Designing a nanobody against a MarR family transcriptional regulator

A single glycine sits in the loop where one of the target's helices gives way to a strand. With no side chain of its own, it leaves a bare spot on the surface that a binder can press against. The target is a DNA-binding MarR family transcriptional regulator from the Terrabacteria group, and the sequence used may be one domain of it. The binder is a nanobody, whose three CDR loops make most of the contacts.

Target sequence: MLVSEAVYALGQRGVPATVNAIAHEIGIDQSGASRLIKSATAAGYVVMAASAADGRLREASLTLAGRTMLDQAHRWQEEIFDQLTTGWSEKKRRDFQQAMTDLMDRSYAMEA

Starting nanobody: QVQLQESGGGLVQPGGSLRLSCAASGSISSVSHMGWYRQAPGKQREQVATILKSLIGYYADSVKGRFTISRDNAKNTVYLQMNSLKPEDTAVYYCNAYVILSNGDEELSWGQGTQVTVSS

Modelled complex:
């Protein structure tokens, strides 16, 4: 799941999902990322292949199985959030989501 | 070390059917997931279907309800039954397989492709 989230997130930003990029995205060392990538690949959620832009560079992409599992996990997370925020106004929900987004953006800026 | 060979491509009329096969051979301990991809002229290669060792299959939206992926684990072979074919299904179809070799190494292998042409 962590590797699939990382591959998805890197793809959204147009960044090749190399082992190093995935390690940075998850916040672990490269050997830990390699082990997680191997596990996700063996499970059928991820494939590693030579990059179209640079044949020496290997990058990950999601299989249809990996994308399906990720979509299901995101739907489950949304359902839990809806349950936890029962009784919140729509304004309160939007303000909370905006605050979370702002915090994440500031976190990325600190790492740059 | 591992070779994948597609077969079953050809020319078919719209609404017709084809069944593709892809067999993995070589020094294989086991095969994990297998899949089908396609590439039409001037377009990028796209995923068509993926099947896990558990036999659970996953499909692109454009082929759901028309295509069925299956596999024979004893033969290390994956199949793609393509029904209700449309001209937009015309492409070179490639299989791939994630393989655990007899020496314990793991690799993703690709076939060389088989042409499917749906002509009106």
């Amino acid at each position: 799941m962590l590797v699939s989230e990382a591959v998805y997130a890197l793809g959204q930003r147009g960044v090749p999902a190399t082992v190093n990029a995935i390690a940075h995205e998850i916040g672990i060392d490269q050997s830990g990322a390699s082990r997680l990538i191997k596990s996700a690949t063996a499970a059928g959620y991820v494939v590693m292949a030579a990059s179209a832009a640079d044949g020496r560079l290997r990058e990950a992409s999601l299989t249809l199985a990996g994308r399906t599992m990720l979509d299901q996990a995101h739907r489950w997370q949304e359902e839990i959030f809806d349950q936890l925020t029962t009784g919140w106004s729509e304004k309160k929900r939007r303000d909370f989501q905006q605050a979370m987004t702002d915090l994440m953006d500031r976190s990325y800026a600190m790492e740059a | 070390q591992v070779q994948l060979q597609e077969s079953g491509g050809g020319l078919v009329q719209p609404g017709g059917s084809l069944r593709l096969s892809c067999a993995a051979s070589g020094s294989i301990s086991s095969v994990s997931h297998m899949g089908w991809y396609r590439q039409a002229p001037g377009k990028q290669r796209e995923q068509v279907a993926t099947i896990l060792k558990s036999l659970i299959g996953y499909y692109a939206d454009s082929v759901k309800g028309r295509f069925t992926i299956s596999r024979d684990n004893a033969k290390n072979t994956v199949y793609l039954q393509m029904n209700s074919l449309k001209p937009e299904d015309t492409a070179v179809y490639y299989c791939n397989a994630y393989v655990i070799l007899s020496n314990g190494d793991e690799e993703l292998s690709w076939g060389q492709g088989t042409q499917v042409t749906v002509s009106s």

Residues are numbered sequentially along each chain, not by an antibody scheme. The glycine is Gly44. Around it lie small or nonpolar target residues (Thr41, Ala42, Val47, Thr63, Leu64, Ala65), with two positive charges, Lys38 and Arg58, nearby. Structures and outcomes alike are model predictions; nothing here was measured in a laboratory. Each mutant below was built on the best design so far, the incumbent, which kept its place unless a mutant was predicted to bind better.

1. The first mutant carried His33→Val + Leu52→Val, in CDR1 and CDR2. It was predicted to diminish binding greatly, so the starting design stayed the incumbent. There, His33 hydrogen-bonded to the backbone of the target's Thr41 and rested against Gly44, which Leu52 also touched. Valine's side chain cannot hydrogen-bond, so the Thr41 link would be lost. The model could not place the mutant reliably, however, and the pair does not show which edit mattered.

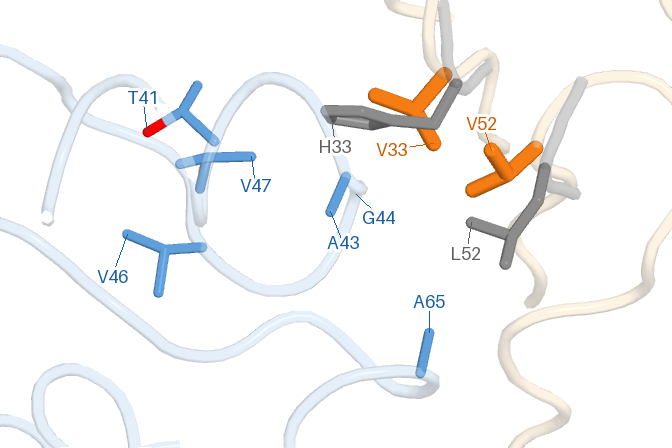
His33→Val and Leu52→Val laid onto the earlier design's pose, with the old side chains in gray, the new ones in orange and target residues Thr41, Gly44, Val47 and Ala65 among those in blue. These views use one predicted model apiece and draw its polar contacts as dashes; the discussion ignores those that don't recur across predictions.

2. Next came His33→Leu + Tyr59→Ser + Tyr98→Phe + Glu106→Pro, spread over all three CDRs. Binding was predicted to diminish greatly, and the incumbent held. In it, Tyr98 lay against the target's Thr41 and Ala42, Glu106 formed a salt bridge with Lys38, and Tyr59 only grazed Leu64. Proline has no charge to offer Lys38, which may have contributed, but no trustworthy placement emerged and four edits were mixed together.

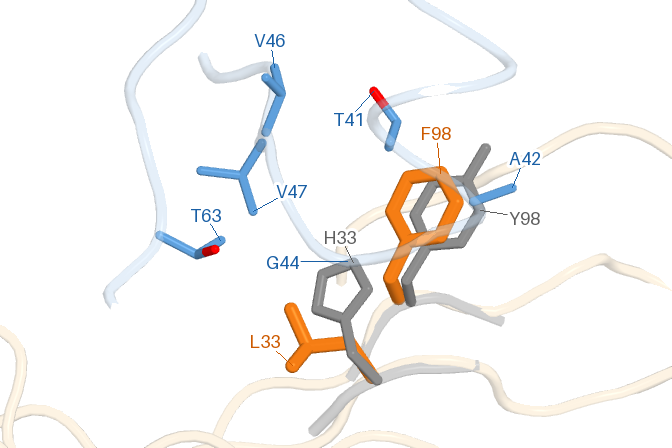
His33→Leu and Tyr98→Phe laid onto the earlier design's pose, near target residues Thr41, Ala42, Gly44, Val47 and Thr63.

3. The mutant Ser32→Asn + Thr50→Tyr + Leu52→Phe + Tyr98→Ala was predicted to diminish binding by a large margin, leaving the incumbent unchanged. Ser32, in CDR1, had hydrogen-bonded to the backbone of the target's Ala42. In CDR2, Leu52 had covered Gly44, while Thr50 came only lightly near Thr63 and Leu64. Alanine is too small to replace the broad contact of Tyr98's ring in CDR3, a plausible part of the loss. The new contacts could not be modelled with confidence.

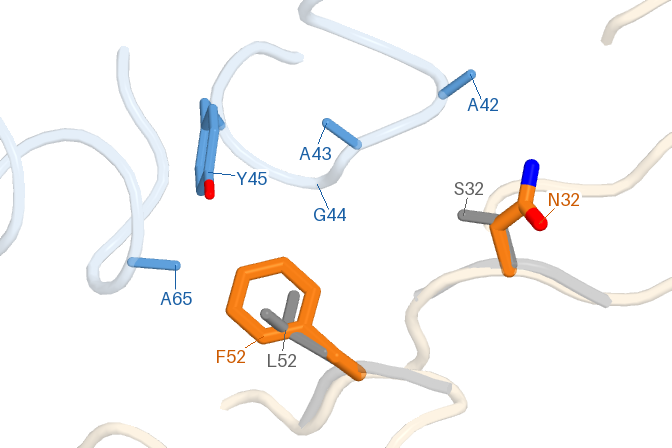
Ser32→Asn and Leu52→Phe laid onto the earlier design's pose, near target residues Ala42, Ala43, Gly44 and Ala65.

4. With Tyr59→Ile + Tyr98→Lys, one edit in CDR2 and one in CDR3, binding was again predicted to diminish greatly. The incumbent remained. Tyr59 had made only slight contact with the target's Leu64, whereas Tyr98 had spread its ring over Thr41 and Ala42. Lysine swaps that ring for a flexible, charged chain, probably a poor match for a patch with no charge of its own. The mutant's pose was too uncertain to test the idea.

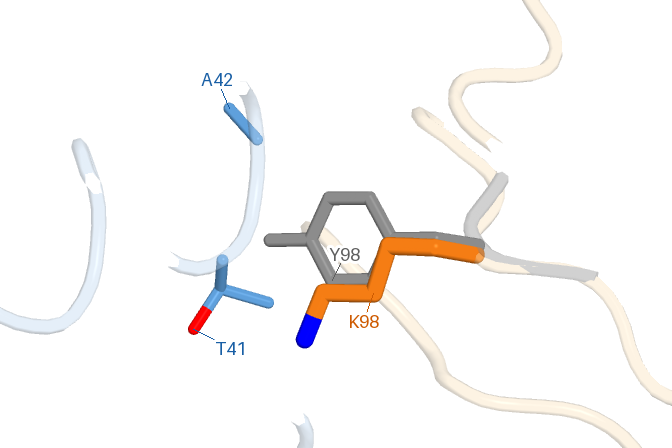
Tyr98→Lys laid onto the earlier design's pose, beside target residues Thr41 and Ala42.

5. Leu52→Ile + Tyr58→Gly + Tyr59→Asp in CDR2, plus Leu108→Asp in CDR3, made up the following mutant. The model expected much weaker binding, and the incumbent stayed. Tyr58 had covered the target's Leu64, Ala65 and Thr68, and Leu108 had touched Val47. Glycine has no side chain to cover anything, and aspartate sets a charge against nonpolar valine; either could have hurt. The edits cannot be separated, and the mutant had no dependable pose.

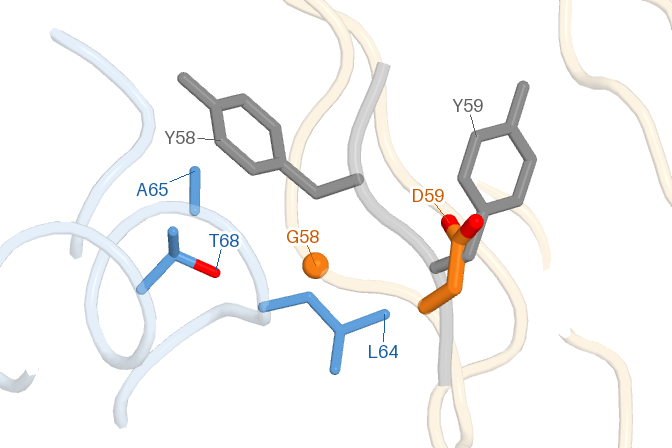
Tyr58→Gly and Tyr59→Asp laid onto the earlier design's pose, near target residues Leu64, Ala65 and Thr68.

6. His33→Val returned, this time as His33→Val + Asn103→Ser, joining CDR1 and CDR3. This mutant was predicted to boost binding greatly and became the incumbent, so both edits were carried forward. Val33 gave up the hydrogen bond to Thr41's backbone but now touched the target's Thr63 as well as Gly44. Ser32 moved its hydrogen bond from the backbone of Ala42 to that of Thr41, Leu52 reached Ala65, and Tyr98 exchanged Ala42 for Val47. A small nonpolar side chain plausibly suits the surface at Gly44. Position 103 had no lasting contact before or after, so its share is unknown.

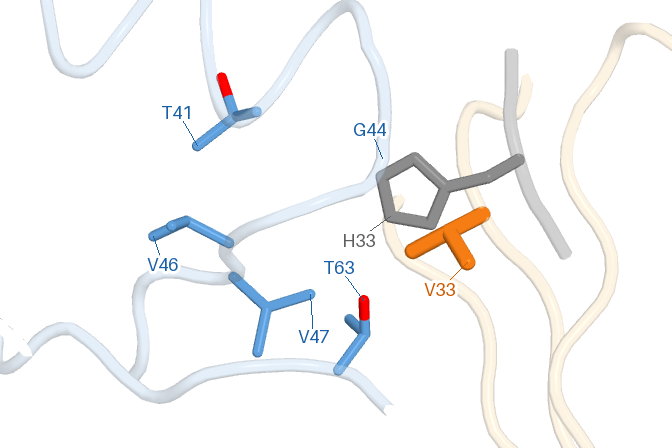
His33→Val in the mutant's own model, near target residues Thr41, Gly44, Val47 and Thr63.

7. The mutant Thr50→Asp + Leu52→Tyr + Tyr59→Arg + Tyr98→Phe was predicted to diminish binding greatly, so the incumbent was kept. In that incumbent, Tyr98 touched the target's Thr41, Val47 and Met48 and hydrogen-bonded to Arg58. Phenylalanine keeps the ring but lacks the hydroxyl, so losing that hydrogen bond may have mattered. Leu52 had covered Gly44 and Ala65, while Thr50 and Tyr59 had contributed little. With no reliable new pose, the blame stays shared.

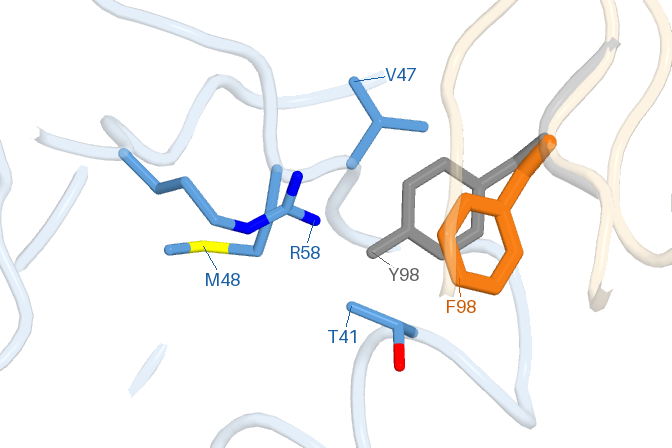
Tyr98→Phe laid onto the earlier design's pose, with target residues Thr41, Val47, Met48 and Arg58.

8. Leu52→Phe + Tyr58→His in CDR2 were combined with Tyr98→Ser + Glu106→Asp in CDR3. A large loss of binding was predicted, and the incumbent did not change. Tyr58 had still been lying over the target's Leu64, Ala65 and Thr68, and Glu106 had paired with Lys38 while its backbone hydrogen-bonded to Arg58. Serine keeps a hydroxyl at position 98 but loses the ring, which probably left Val47 and Met48 less well covered. No confident arrangement was found to confirm this.

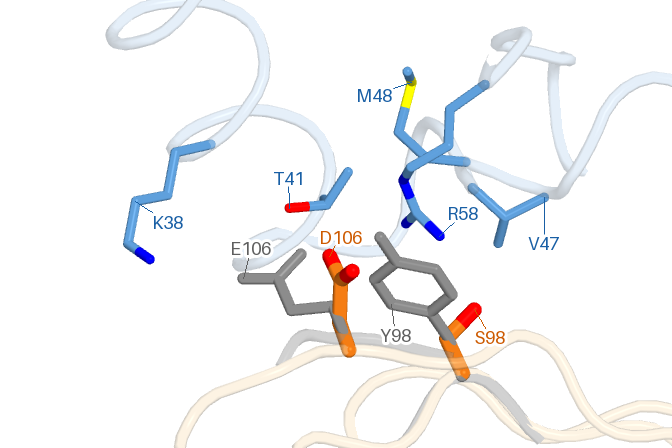
Tyr98→Ser and Glu106→Asp laid onto the earlier design's pose, near target residues Lys38, Thr41, Val47, Met48 and Arg58.

9. For Val33→His + Glu106→Asp, the prediction was a large drop in binding, and the incumbent stayed. This mutant could be placed. His33 regained the hydrogen bond to the backbone of the target's Thr41 and kept Gly44, but lost Thr63. Ser32 went back to the backbone of Ala42, Leu52 let go of Ala65, and Tyr98 returned from Val47 to Ala42. Asp106 kept the salt bridge with Lys38 but not the backbone hydrogen bond to Arg58. A polar ring at position 33 may favor this older arrangement, though the shorter acid could also have contributed.

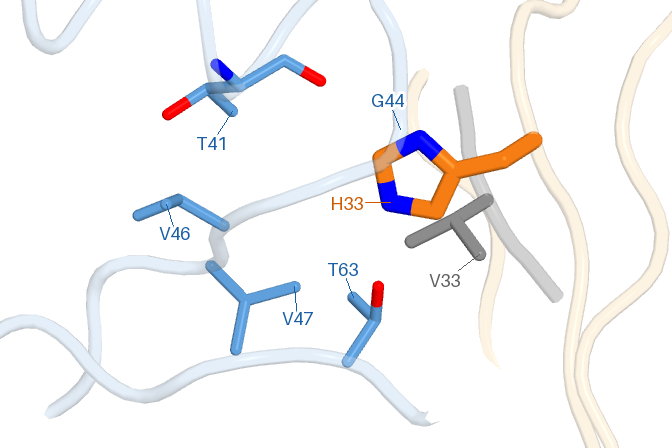
Val33→His in the mutant's own model, near target residues Thr41, Gly44, Val47 and Thr63.

10. Tyr58→Val + Leu108→Arg paired a CDR2 edit with one in CDR3. Binding was predicted to diminish greatly; the incumbent was retained. Tyr58 had covered the target's Leu64, Ala65 and Thr68, more than the smaller valine is likely to manage. Leu108 had rested on Val47 and Ala49, where arginine brings a charge to a nonpolar spot. Either change could explain the result, and the model offered no firm pose.

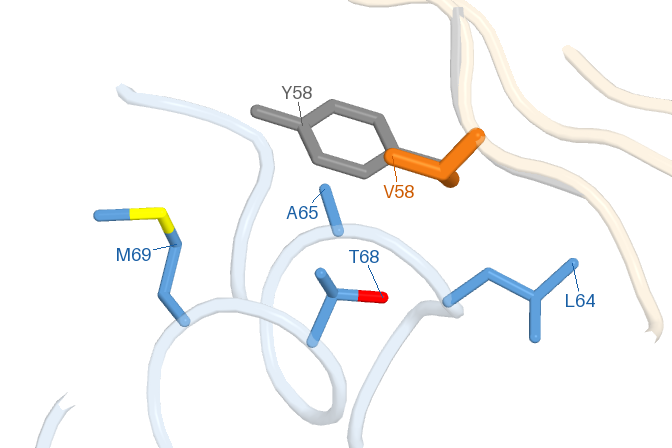
Tyr58→Val laid onto the earlier design's pose, near target residues Leu64, Ala65, Thr68 and Met69.

11. Four positions changed in Val33→Ile + Tyr58→Leu + Tyr98→Asn + Leu108→Asp. The mutant was predicted to bind far less well, and the incumbent carried on. Val33 had touched the target's Gly44 and Thr63, and the other three had supplied much of the remaining contact. Asparagine and aspartate put polarity or charge where Tyr98 and Leu108 had met Val47, a likely source of trouble. The pose was unresolved, so the isoleucine cannot be judged separately.

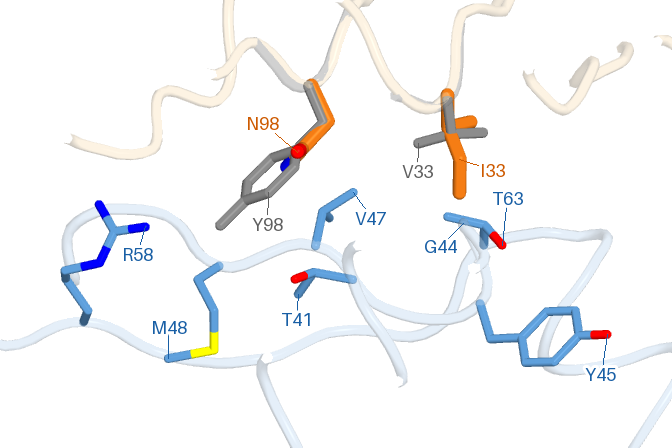
Tyr98→Asn and Val33→Ile laid onto the earlier design's pose, near target residues Thr41, Gly44, Val47, Met48, Arg58 and Thr63.

12. The mutant Leu55→Gly + Ser102→Gly was predicted to leave binding about the same, so the incumbent was not replaced. Leu55, in CDR2, and Ser102, in CDR3, had no lasting contact with the target, and neither did the glycines. With little to lose at the interface, a near-neutral result is unsurprising.

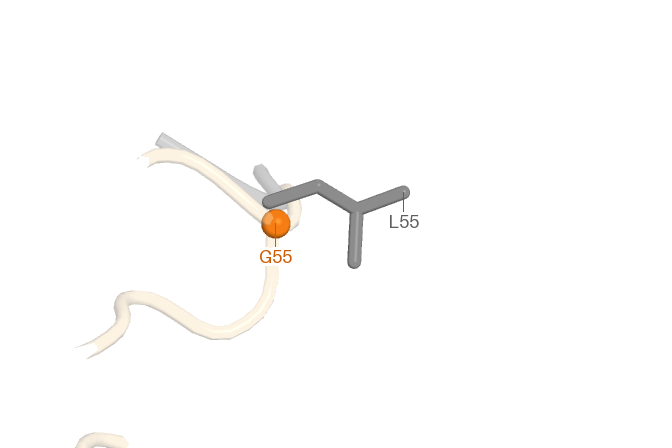
Leu55→Gly, with no target residue close enough to be drawn.

13. Tyr58→Arg + Leu108→Pro changed CDR2 and CDR3 together. Much weaker binding was predicted, and the incumbent held its place. Arginine is long enough to reach outward, but it brings a positive charge in place of the ring that had covered the target's Leu64, Ala65 and Thr68. That mismatch may have cost binding. Proline's effect opposite Val47 and Ala49 is not isolated, and the model reached no confident pose.

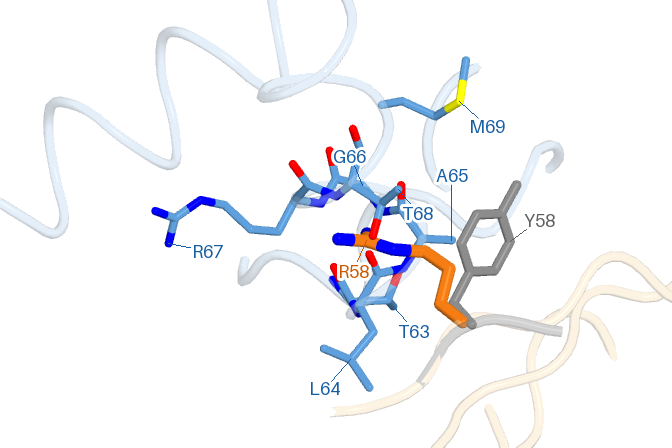
Tyr58→Arg laid onto the earlier design's pose, near target residues Leu64, Ala65, Arg67, Thr68 and Met69.

14. Val31→Ile + Met34→Trp in CDR1 were joined with Leu52→Val + Leu55→Gly in CDR2. The mutant was predicted to boost binding plainly, though less dramatically than the previous gain. It became the incumbent, and all four edits were carried forward. Val52 still touched the target's Gly44 but no longer Ala65, while Ser32 added contact with Ala42. Positions 31, 34 and 55 had no lasting target contact before or after. The contacts alone do not explain the gain, and no single edit can claim it.

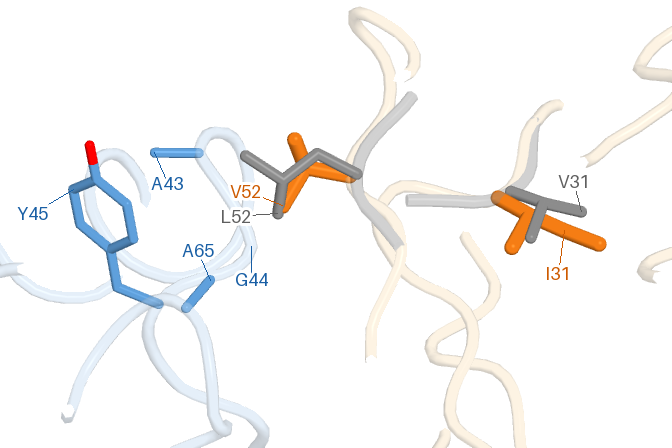
Leu52→Val and Val31→Ile in the mutant's own model, near target residues Ala43, Gly44 and Ala65.

15. The mutant Val33→Leu + Tyr58→Trp + Tyr59→Trp + Glu106→Val was predicted to diminish binding greatly, and the incumbent stayed. Tryptophan is aromatic like tyrosine, but bulkier and without the hydroxyl, so it may not fit over the target's Leu64, Ala65 and Thr68 in the same way. Glu106 now met the target through its backbone hydrogen bond to Arg58. No reliable pose showed what became of that bond or of Val33's contacts.

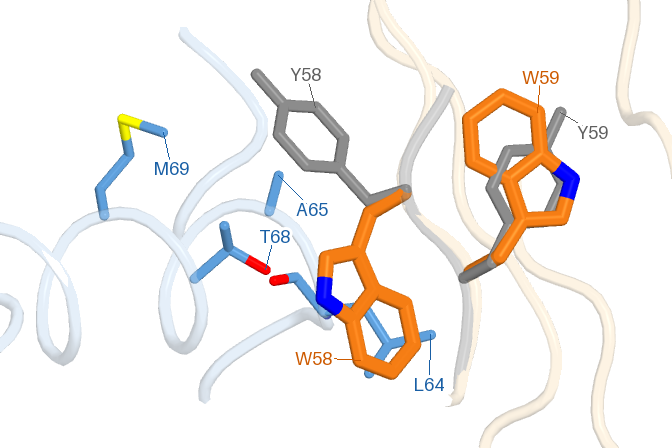
Tyr58→Trp and Tyr59→Trp laid onto the earlier design's pose, near target residues Leu64, Ala65, Thr68 and Met69.

16. Val33→Tyr + Val52→Leu + Lys53→Leu + Glu106→Pro came next. The model predicted a large loss of binding, so none of these edits was kept. Tyr33 hydrogen-bonded to the backbone of the target's Thr41 and touched Gly44 and Val47, while Leu52 recovered Ala65. Yet Ser32 moved back to the backbone of Ala42, Tyr98 traded Val47 for Ala42, and position 106 lost its hydrogen bond to Arg58. As with histidine, a polar ring at position 33 may compete with Ser32 for Thr41. Lys53 had no lasting contact, nor did its replacement.

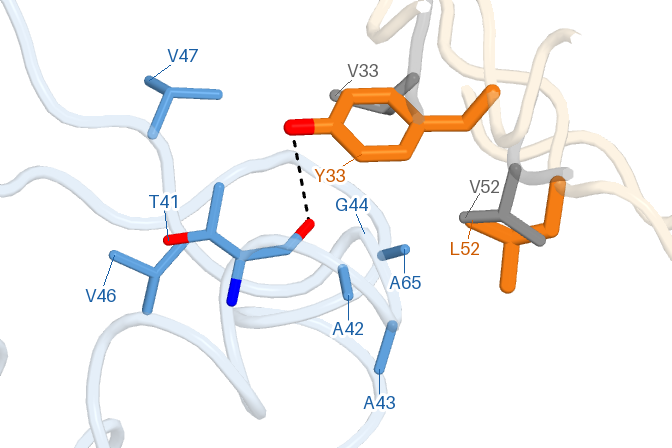
Val33→Tyr and Val52→Leu in the mutant's own model, near target residues Thr41, Ala42, Gly44, Val47 and Ala65.

17. Arginine returned to CDR2 in Tyr58→Arg + Glu107→Lys. Binding was predicted to diminish greatly, and the incumbent was unchanged. Glu107, in CDR3, had no lasting contact with the target, so the more visible loss is Tyr58's cover over Leu64, Ala65 and Thr68. Both edits add positive charge to the binder, which may suit a target face carrying Lys38 and Arg58 poorly. The pose remained unsettled.

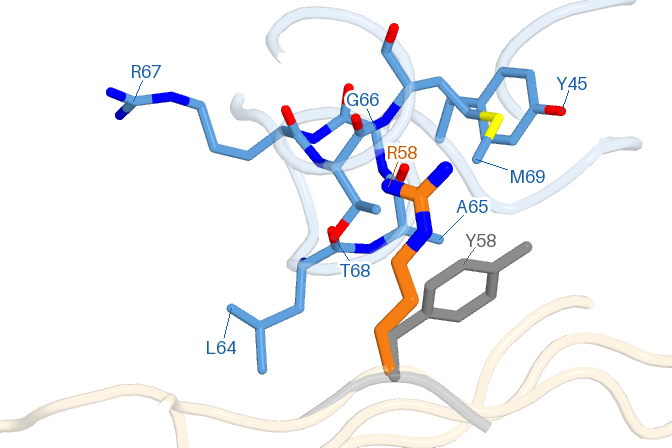
Tyr58→Arg laid onto the earlier design's pose, near target residues Leu64, Ala65, Arg67, Thr68 and Met69.

18. With Tyr58→Asn + Glu106→Met, the prediction was again a large fall in binding, and the incumbent remained. Asparagine is polar but has no ring, so it probably covered the target's Leu64, Ala65 and Thr68 less well than Tyr58 had. Glu106 had used its backbone to hydrogen-bond to Arg58; whether methionine kept that bond is unknown, since the model gave no confident pose.

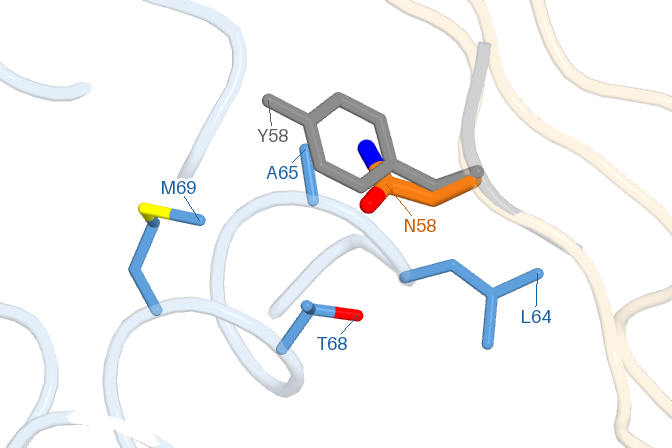
Tyr58→Asn laid onto the earlier design's pose, near target residues Leu64, Ala65, Thr68 and Met69.

19. The mutant Ser32→Asn + Tyr58→Trp + Tyr59→Arg + Tyr98→Val was predicted to diminish binding greatly, and the incumbent stood. Ser32 had hydrogen-bonded to the backbone of the target's Thr41 and touched Ala42. Tyr98 had covered Thr41, Val47 and Met48 and hydrogen-bonded to Arg58. Valine has neither ring nor hydroxyl, so it could replace little of that. With several contacts disturbed and no trustworthy pose, the damage cannot be divided among the edits.

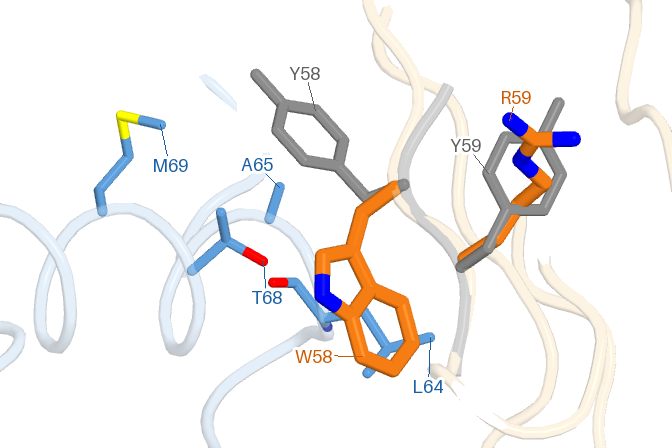
Tyr58→Trp and Tyr59→Arg laid onto the earlier design's pose, near target residues Leu64, Ala65, Thr68 and Met69.

The overall best was therefore the mutant from trial 14. It differs from the start by Val31→Ile, His33→Val, Met34→Trp, Leu52→Val, Leu55→Gly and Asn103→Ser. It was predicted to bind far better than the starting design, with moderate confidence in its modelled interface.

Final nanobody: QVQLQESGGGLVQPGGSLRLSCAASGSISSISVWGWYRQAPGKQREQVATIVKSGIGYYADSVKGRFTISRDNAKNTVYLQMNSLKPEDTAVYYCNAYVILSSGDEELSWGQGTQVTVSS

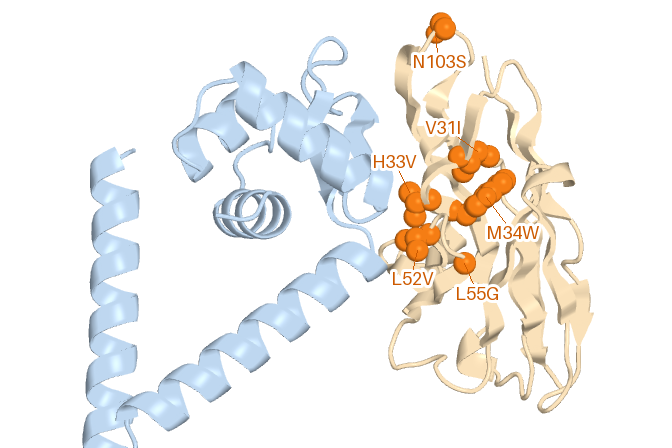
The whole final complex, with the target in pale blue, the binder in pale orange and the side chains that differ from the start as orange spheres.

What does this target want from a binder? The predictions favor tyrosine at binder position 58, over the target's Leu64, Ala65 and Thr68. Glycine, valine, leucine, asparagine, histidine, arginine and tryptophan all appeared there in losing mutants, though always with other edits. They also favor tyrosine at position 98, where a ring can cover Thr41, Val47 and Met48 and a hydroxyl is available near Arg58. Phenylalanine, alanine, serine, asparagine, valine and lysine all came in losing combinations.

Near Gly44, small nonpolar side chains look best. Valine at position 33 belonged to both gains, although it failed in its first pairing. Histidine and tyrosine there went with a less favorable arrangement. At position 52, leucine and valine both served in successful designs, while isoleucine, phenylalanine and tyrosine appeared only in losing mixtures. Ser32 is best kept for its hydrogen bond to the target's backbone, since asparagine fared poorly in both mixed trials.

Leucine at position 108 suits nonpolar Val47 and Ala49; charged residues and proline there are best avoided. Glutamate is the safer choice at position 106, because aspartate, proline, valine and methionine all accompanied losses, but none was tested alone. Gln47, in the framework, was never changed; it hydrogen-bonds to the backbone of Leu62 and Leu64 and is worth preserving. Positions without lasting contact, such as 55 and 102, appear more forgiving, as their joint change to glycine made little predicted difference.